Interviewer: The target is a DUF3850 domain-containing protein from Hafnia, and the binder is a nanobody, numbered sequentially along its chain.

The target sequence is MKTHLLKIKPDFFSAVVSGKKTAELRKNDRDFHEGQILILREWIRGKYTGMTVTVLITHITPCKGFINDETDWVVLSFKKIINGLEYWYSADDKKWWLRHFDGVVE

The starting nanobody is QVQLVETGGGLVQAGGSLRLSCAASGNIEDINMYGWFRQAPGKQRELVAAINWVGRTYYADSVKGRFTISRDNTKGSVYLQMNSLKPEDTAVYYCAAKSLGETGEVKNYWGRGTQVTVSS

Structure prediction before any mutation:
Amino acid sequence: MKTHLLKIKPDFFSAVVSGKKTAELRKNDRDFHEGQILILREWIRGKYTGMTVTVLITHITPCKGFINDETDWVVLSFKKIINGLEYWYSADDKKWWLRHFDGVVE
Amino acid sequence: QVQLVETGGGLVQAGGSLRLSCAASGNIEDINMYGWFRQAPGKQRELVAAINWVGRTYYADSVKGRFTISRDNTKGSVYLQMNSLKPEDTAVYYCAAKSLGETGEVKNYWGRGTQVTVSS
Repeated sequence: MKTHLLKIKPDFFSAVVSGKKTAELRKNDRDFHEGQILILREWIRGKYTGMTVTVLITHITPCKGFINDETDWVVLSFKKIINGLEYWYSADDKKWWLRHFDGVVE
Repeated sequence: QVQLVETGGGLVQAGGSLRLSCAASGNIEDINMYGWFRQAPGKQRELVAAINWVGRTYYADSVKGRFTISRDNTKGSVYLQMNSLKPEDTAVYYCAAKSLGETGEVKNYWGRGTQVTVSS
């Protein structure tokens, strides 16, 4: 199972977390397929916030023929799995991480 | 680099309150998120609360409604207000800070910890 890390702006991030947004328009420069995982990392003004939302790709719609015949853009339809935080590590390089939690986001 | 120093731990009776402080110094402009972790004897270290640079917060279920994380924007100080303390809150509490790189690299900083003991 392949996982992709993508940046997402705060208002789109909030829409995914709330369940209102279930699709992303992306250039298919990562070889996306159904069943793959997207980890959407909230990002604003050149800096990650530390919040994530993990989604499962359920369908991919090619945009060829709708926009132009040469486009490599796709619509990634997805289902939210879980909200999360970026990984944490120990001071001596032992690893603790919290990838997901109950989804409390303010 | 970043240094974190915790203060405010101690012994308190159940139902009481404590306020932990974490002083962050050094190159703190790169910090994306601060957190409080705790580790009880024989247990794994767990995240208790976190606050990011835009002010969003996270709380573990076991502390929601009792603990409040906050940040002093002017000092780089982070606080954990702990109310309605229970014996199961007894642990060493660690302040942590996280810097996130563009390529997904994570750099973490940890304090030495402060003991919180809640007696019945």

How does it sit?

Designer: Every structure and outcome here is computed, not measured. The nanobody's CDR1 and CDR2 lie along the target's loop from Ile44 to Gly50, with binder Arg56 forming a salt bridge to target Glu42 nearby. CDR3 and framework residues, including Phe37 and Trp110, gather around the target's Trp88 and Tyr89. This design is our first template, the one a mutant is built on and compared with.

Interviewer: Compared with the template, does Y58F improve predicted binding?

Designer: No, predicted binding is on a par. In CDR2, Tyr58 rests against the target's Leu85 and Phe101. Phenylalanine keeps Leu85 and trades Phe101 for His100 and Asp102, so the hydroxyl seems dispensable. Tyr58 stays.

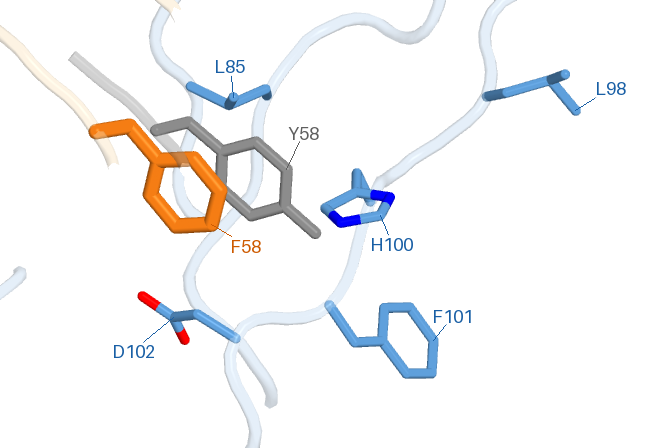
Y58F near target Leu85, His100, Phe101 and Asp102, with the old side chain gray, the new one orange and target residues blue. These views use one predicted model apiece and draw its polar contacts as dashes; only those that persist from model to model count as bonds in the text.

Interviewer: Is V54I, also in CDR2, favourable or unfavourable?

Designer: Favourable, by the prediction. Val54 only grazes the target's Thr49, whereas isoleucine settles against both Thr49 and Pro10. Binder Asn52 also gains a hydrogen bond to target Glu42. The extra carbon probably lets a compact, branched side chain reach a nonpolar surface. This mutant becomes the template.

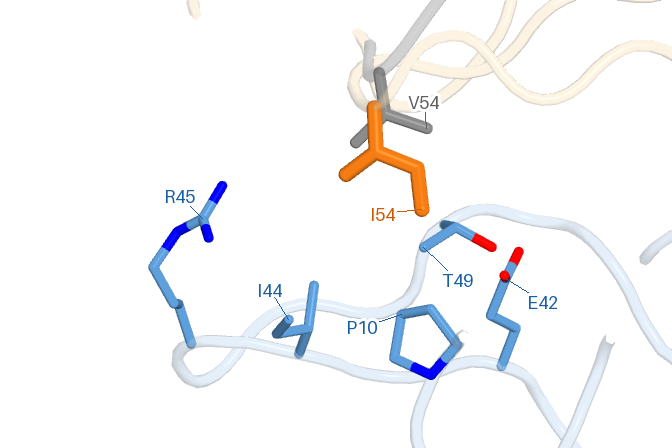
V54I with target Pro10, Glu42, Ile44 and Thr49.

Interviewer: Should I expect N108Y to boost binding?

Designer: No, expect no change. Asn108, in CDR3, lies against the target's Trp88 and Tyr89 and hydrogen-bonds to the Tyr89 backbone. Tyrosine touches the same residues and bonds to the Tyr87 backbone instead, apparently an even exchange. We keep Asn108.

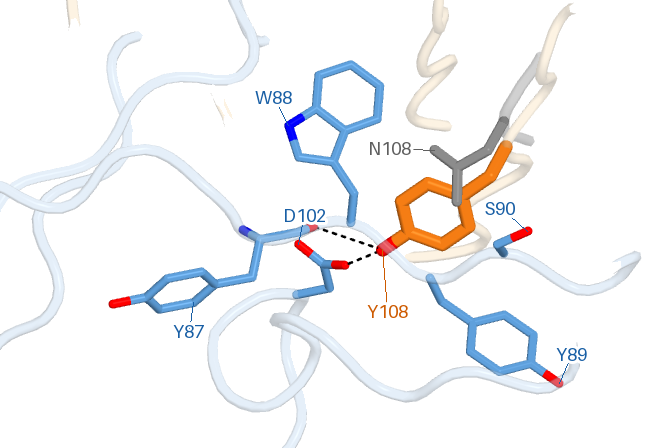
N108Y with target Tyr87, Trp88 and Tyr89.

Interviewer: Does N52F+Y58W+A97G enhance binding in the model?

Designer: No, it greatly reduces predicted binding, and no reliable pose emerges. In the template, Asn52 hydrogen-bonds to the target's Glu42 and Thr49, Tyr58 meets Leu85, and Ala97 in CDR3 brushes Trp88. Larger rings could crowd CDR2 and glycine could loosen CDR3, but the effects can't be separated. None is kept.

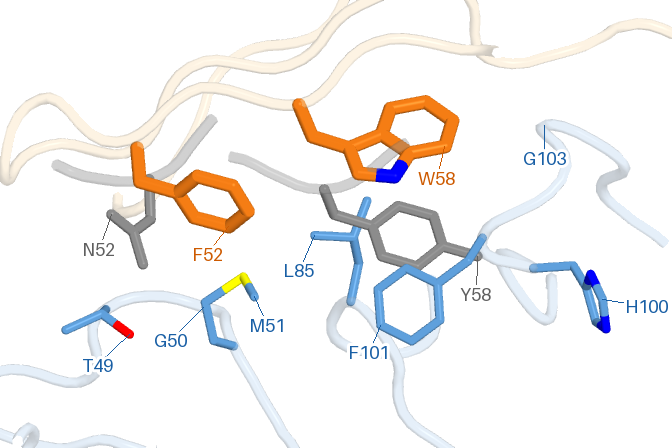
N52F and Y58W with target Thr49, Met51, Leu85 and Phe101.

Interviewer: Does N108F give the target a stronger predicted partner?

Designer: No, an equivalent one in the model. Phenylalanine gives up the hydrogen bond to target Tyr89 and lies among Tyr87, Trp88 and Trp96. Aromatic contact may compensate for the lost bond, but neither ring tried here beats asparagine, which stays.

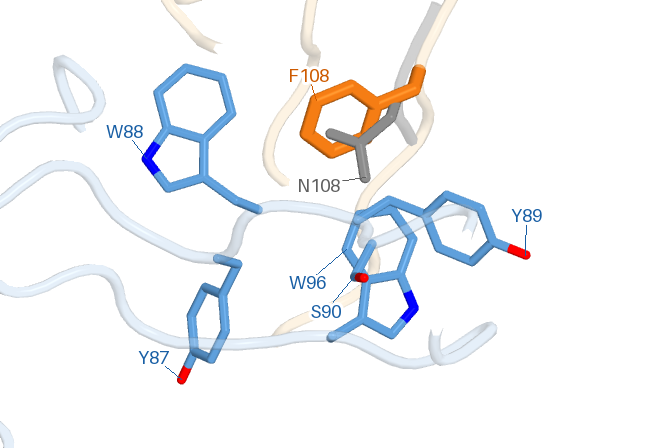
N108F with target Tyr87, Trp88, Tyr89 and Trp96.

Interviewer: Is binding improved over the template with N52L?

Designer: No, it is predicted to be level. Leucine cannot make Asn52's hydrogen bonds, but it nestles against the target's Thr49 and Met51. Elsewhere, binder Glu102 gains contact with target Trp43 and Tyr48, while Ile54 loses target Pro10. A similarly sized nonpolar residue seems able to stand in, though the template is unchanged.

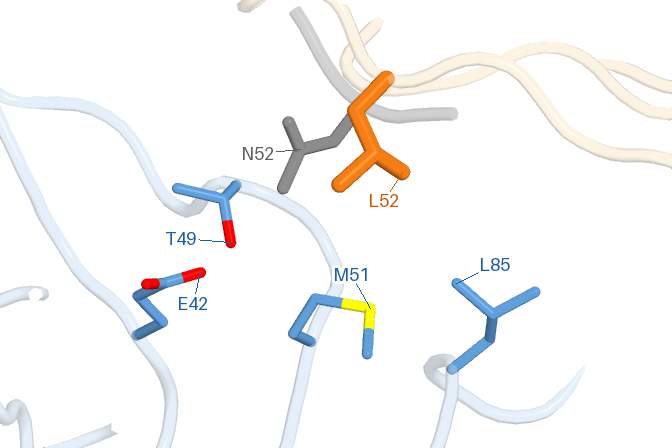
N52L with target Glu42, Thr49 and Met51.

Interviewer: Is I31F+N52E+W53D favourable or unfavourable?

Designer: Strongly unfavourable in the prediction, with no trustworthy pose. Ile31, in CDR1, only skims the target's Lys47, but Trp53 in CDR2 covers Ile44, Arg45 and Lys47 and bonds to the Tyr48 backbone. Aspartate removes that broad ring, and Glu52 would bring a negative charge near target Glu42. Either could hurt, but neither is isolated. All are dropped.

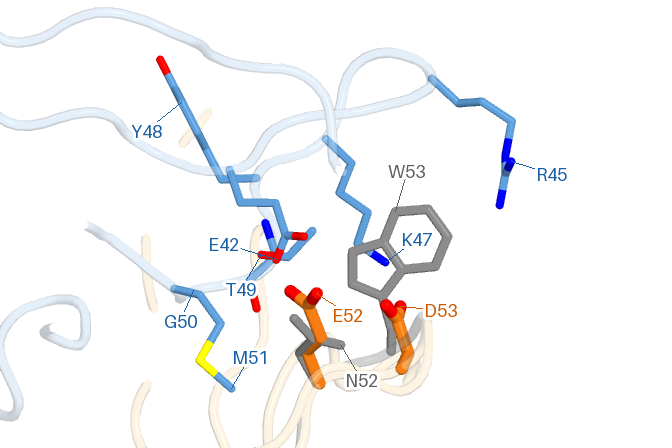
W53D and N52E laid onto the earlier design's pose, with target Glu42, Arg45, Lys47 and Thr49.

Interviewer: Should I expect a boost from I54Q?

Designer: No, expect a large decline. Where isoleucine fits against the target's Pro10 and Thr49, glutamine only brushes Ile44 and Thr49. The pose shifts, binder Asn52 loses its hydrogen bonds, and Met33 leaves target Met51. A flexible, polar side chain seems a poor support for this part of CDR2. Ile54 stays.

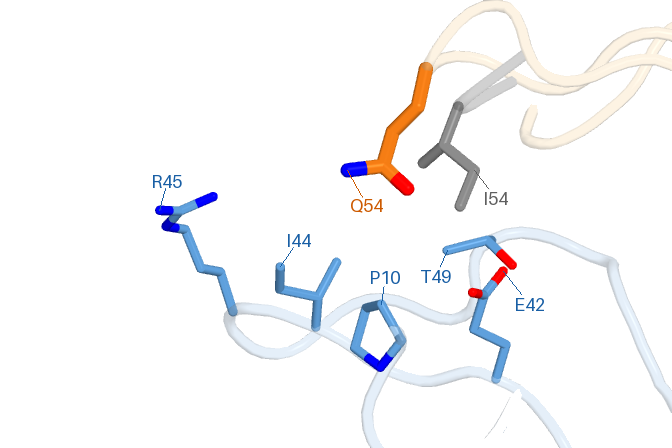
I54Q with target Pro10, Ile44, Arg45 and Thr49.

Interviewer: Does M33L+I54L+R56Y enhance modelled binding?

Designer: No, it reduces predicted binding, and the pose moves. In CDR1, Leu33 keeps the target's Gly50, Leu85 and Trp88 but loses Met51. Leu54 no longer reaches Pro10. Tyr56 finds no lasting contact, whereas Arg56 has the Glu42 salt bridge and hydrogen bonds to Ser14 and the Pro10 backbone. Losing that network is a plausible cause, though the changes share the blame, and we keep none.

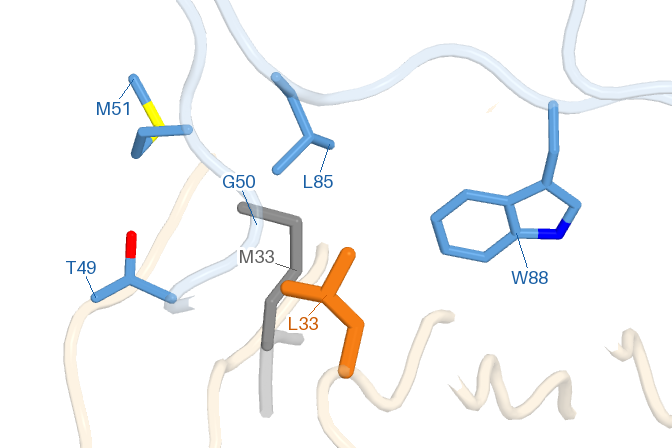
M33L with target Gly50, Met51, Leu85 and Trp88.

Interviewer: Would M33L+Y58R+N108F make a stronger partner in the model?

Designer: No, a predicted equal. Leu33 holds the target's Met51 and Trp88 but loses Gly50 and Leu85. Arg58 swaps Leu85 for a hydrogen bond to the Gly84 backbone, and Phe108 touches Trp88 and Tyr89 without asparagine's bond. So leucine at 33 is tolerated, at least in this company. The template stands.

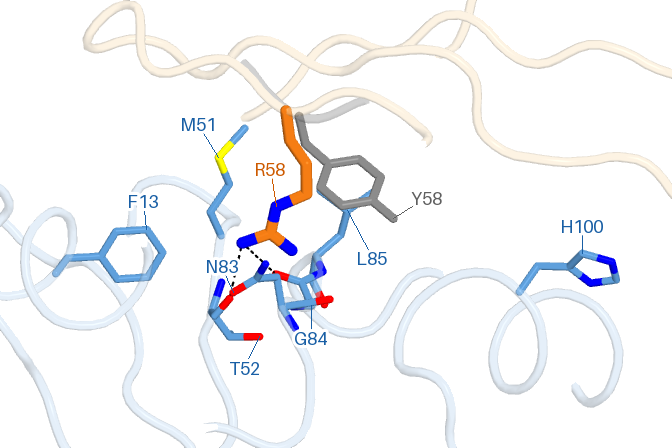
Y58R with target Asn83, Gly84 and Leu85.

Interviewer: Against the template, does N52R improve binding?

Designer: No, predicted binding falls sharply, and the model finds no dependable pose. Arginine might seem a natural partner for target Glu42, but binder Arg56 already pairs with it. Since leucine is tolerated in place of Asn52, lost hydrogen bonds alone are an unlikely explanation. I suspect a long, charged side chain doesn't fit beside target Thr49. Asn52 stays.

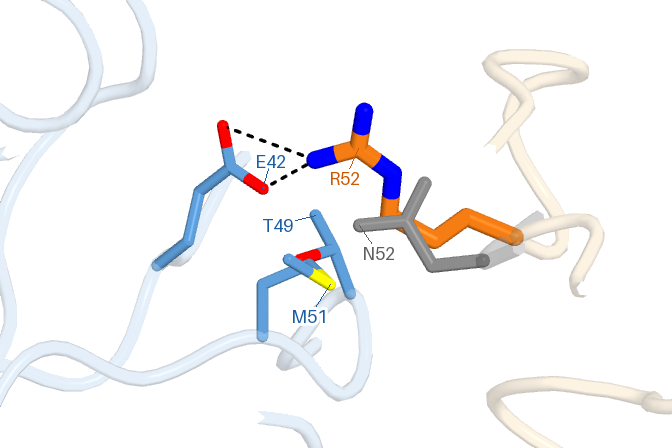
N52R with target Glu42, Thr49 and Met51.

Interviewer: Is E105R, in CDR3, favourable or unfavourable?

Designer: It is predicted to be favourable, and becomes the template. Neither glutamate nor arginine makes steady contact with the target, and the only addition is binder Tyr58 meeting target Asp102. The contacts don't explain the gain. Reversing the charge might suit the target's acidic residues at a distance, but that is conjecture.

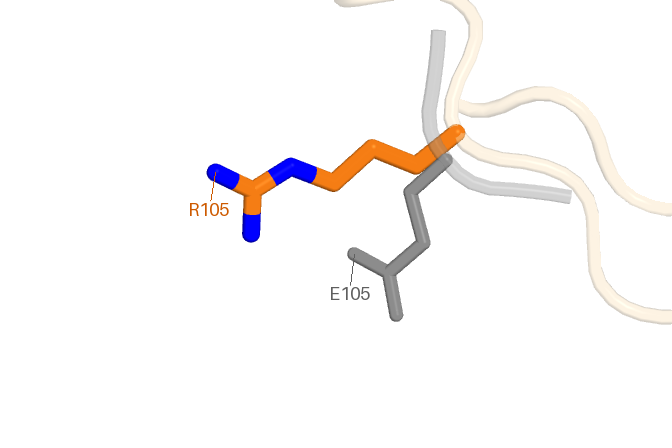
E105R, with no target residue close enough to be drawn.

Interviewer: Should I expect W53F+G101A+V106F to boost binding?

Designer: Yes, a boost is predicted. Phe53 keeps the target's Ile44 and Lys47 and adds Thr49, though tryptophan's bond to the Tyr48 backbone goes. In CDR3, Ala101 brushes Tyr48, and Phe106 offers a ring to Trp96, where valine sat. Binder Arg45 and Glu102 gain salt bridges to target Asp93 and Lys7 respectively, and Phe37 reaches target Trp97, while Lys98 loses its bond to target Glu86. No single change can take the credit, and all enter the template.

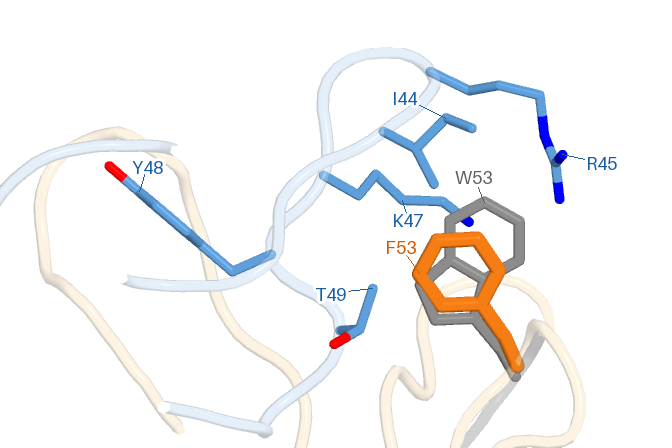
W53F with target Ile44, Lys47, Tyr48 and Thr49.

Interviewer: Does L100T enhance predicted binding?

Designer: No, it is essentially unaltered in the model. Leu100, in CDR3, leans on the target's Tyr48 and Glu86, while the shorter threonine only skims them and Arg41. CDR1 gains contact with target Lys47 and Thr49 as CDR2 loses some around Gly103 and Val104, which may even out. We keep Leu100.

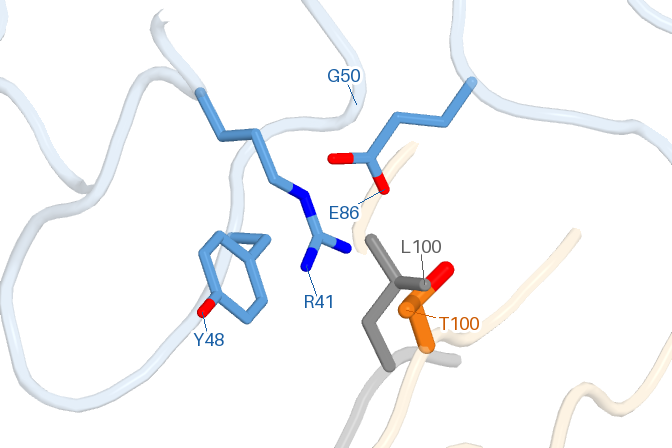
L100T with target Arg41, Tyr48 and Glu86.

Interviewer: Does I54Y+Y58I+A96K give the target a stronger partner?

Designer: No, a much weaker one is predicted. Tyr54 keeps the target's Pro10 but trades Thr49 for Ile44, and Ile58 leaves Phe101 and Gly103 for Met51. Ala96, at the base of CDR3, sits against target Trp88, whereas lysine makes no stable contact. Binder Arg45 also loses its salt bridge. Lysine may be too long and charged for that spot, but it isn't tested alone. All are discarded.

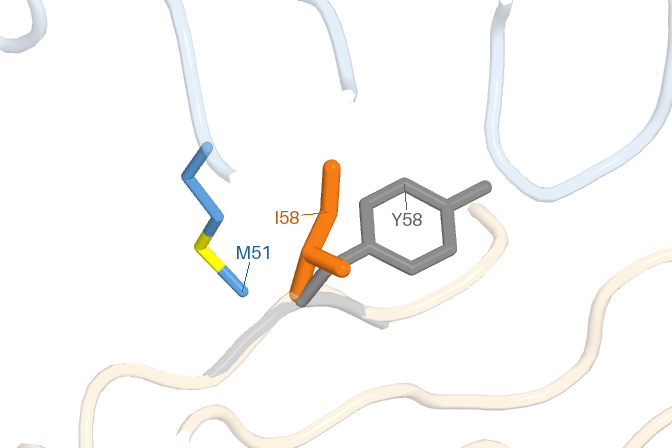
Y58I with target Met51, the old binder laid onto the new pose.

Interviewer: Compared with the template, does F53P+Y58F+F106L improve binding?

Designer: No, predicted binding declines steeply, with no credible pose. The mutant removes the rings facing the target's Ile44 and Lys47 and its Trp96, and proline also constrains the CDR2 backbone. Y58F alone is neutral on the starting design, so I suspect the other changes, without being able to choose between them. The template is retained.

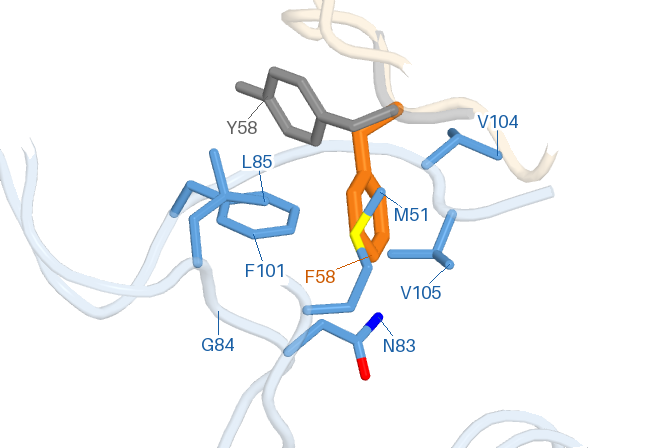
Y58F laid onto the earlier design's pose, with target Met51, Leu85, Phe101 and Val104.

Interviewer: Is F53N favourable or unfavourable?

Designer: Very unfavourable, as computed. Phe53 covers the target's Ile44, Lys47 and Thr49. With asparagine, the nanobody takes a different pose, where residue 53 loses Ile44 and hydrogen-bonds to Lys47, Tyr48 and Thr49, largely through backbone atoms. Those bonds apparently can't replace a broad aromatic face, which tryptophan and phenylalanine both supply. Phe53 stays.

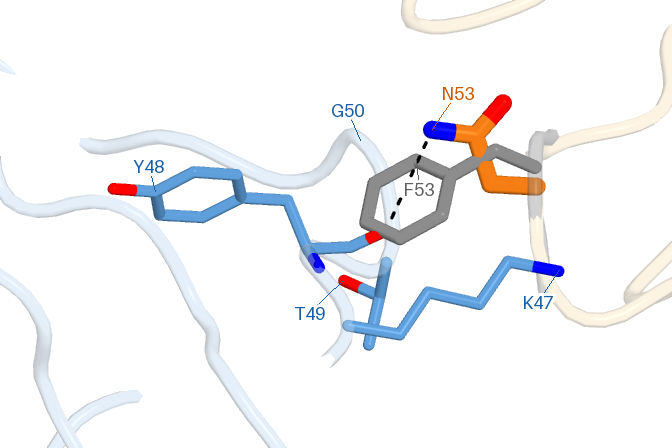
F53N with target Lys47, Tyr48 and Thr49, the old binder laid onto the new pose.

Interviewer: Which design comes out best overall?

Designer: The one carrying W53F+V54I+G101A+E105R+V106F. Its predicted binding is far better than the starting design's, though the modelled interface is only moderately confident.

Its sequence is QVQLVETGGGLVQAGGSLRLSCAASGNIEDINMYGWFRQAPGKQRELVAAINFIGRTYYADSVKGRFTISRDNTKGSVYLQMNSLKPEDTAVYYCAAKSLAETGRFKNYWGRGTQVTVSS

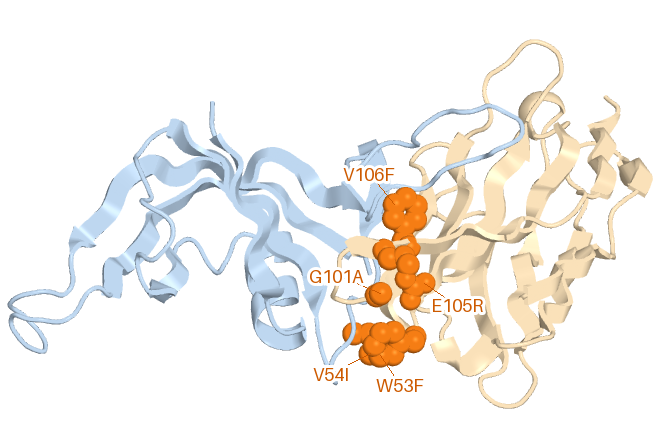
The whole final complex, with the target pale blue, the binder pale orange and side chains that differ from the start as orange spheres.

Interviewer: What does this target want from a binder?

Designer: In CDR2, the predictions favor an aromatic residue at 53 over the target's Ile44 and Lys47, isoleucine at 54 against Pro10 and Thr49, and a modestly sized, uncharged residue at 52. Arg56 is worth keeping for its network around target Glu42, though it is never changed alone.

The other anchor is the target's aromatic patch of Trp88, Tyr89, Trp96 and Trp97, met by the binder's Met33, Phe37, Ala96, Phe106 and Trp110. Binder Arg45 and Glu102 add salt bridges. Arginine is favored over glutamate at 105, for unclear reasons, while 58, 100 and 108 accept some substitutions without predicted gain.

The predictions argue against arginine at 52, asparagine at 53 and glutamine at 54. Combinations that put a ring or an acid at 52, aspartate or proline at 53, or lysine at 96 also fare badly, though the individual culprits are uncertain.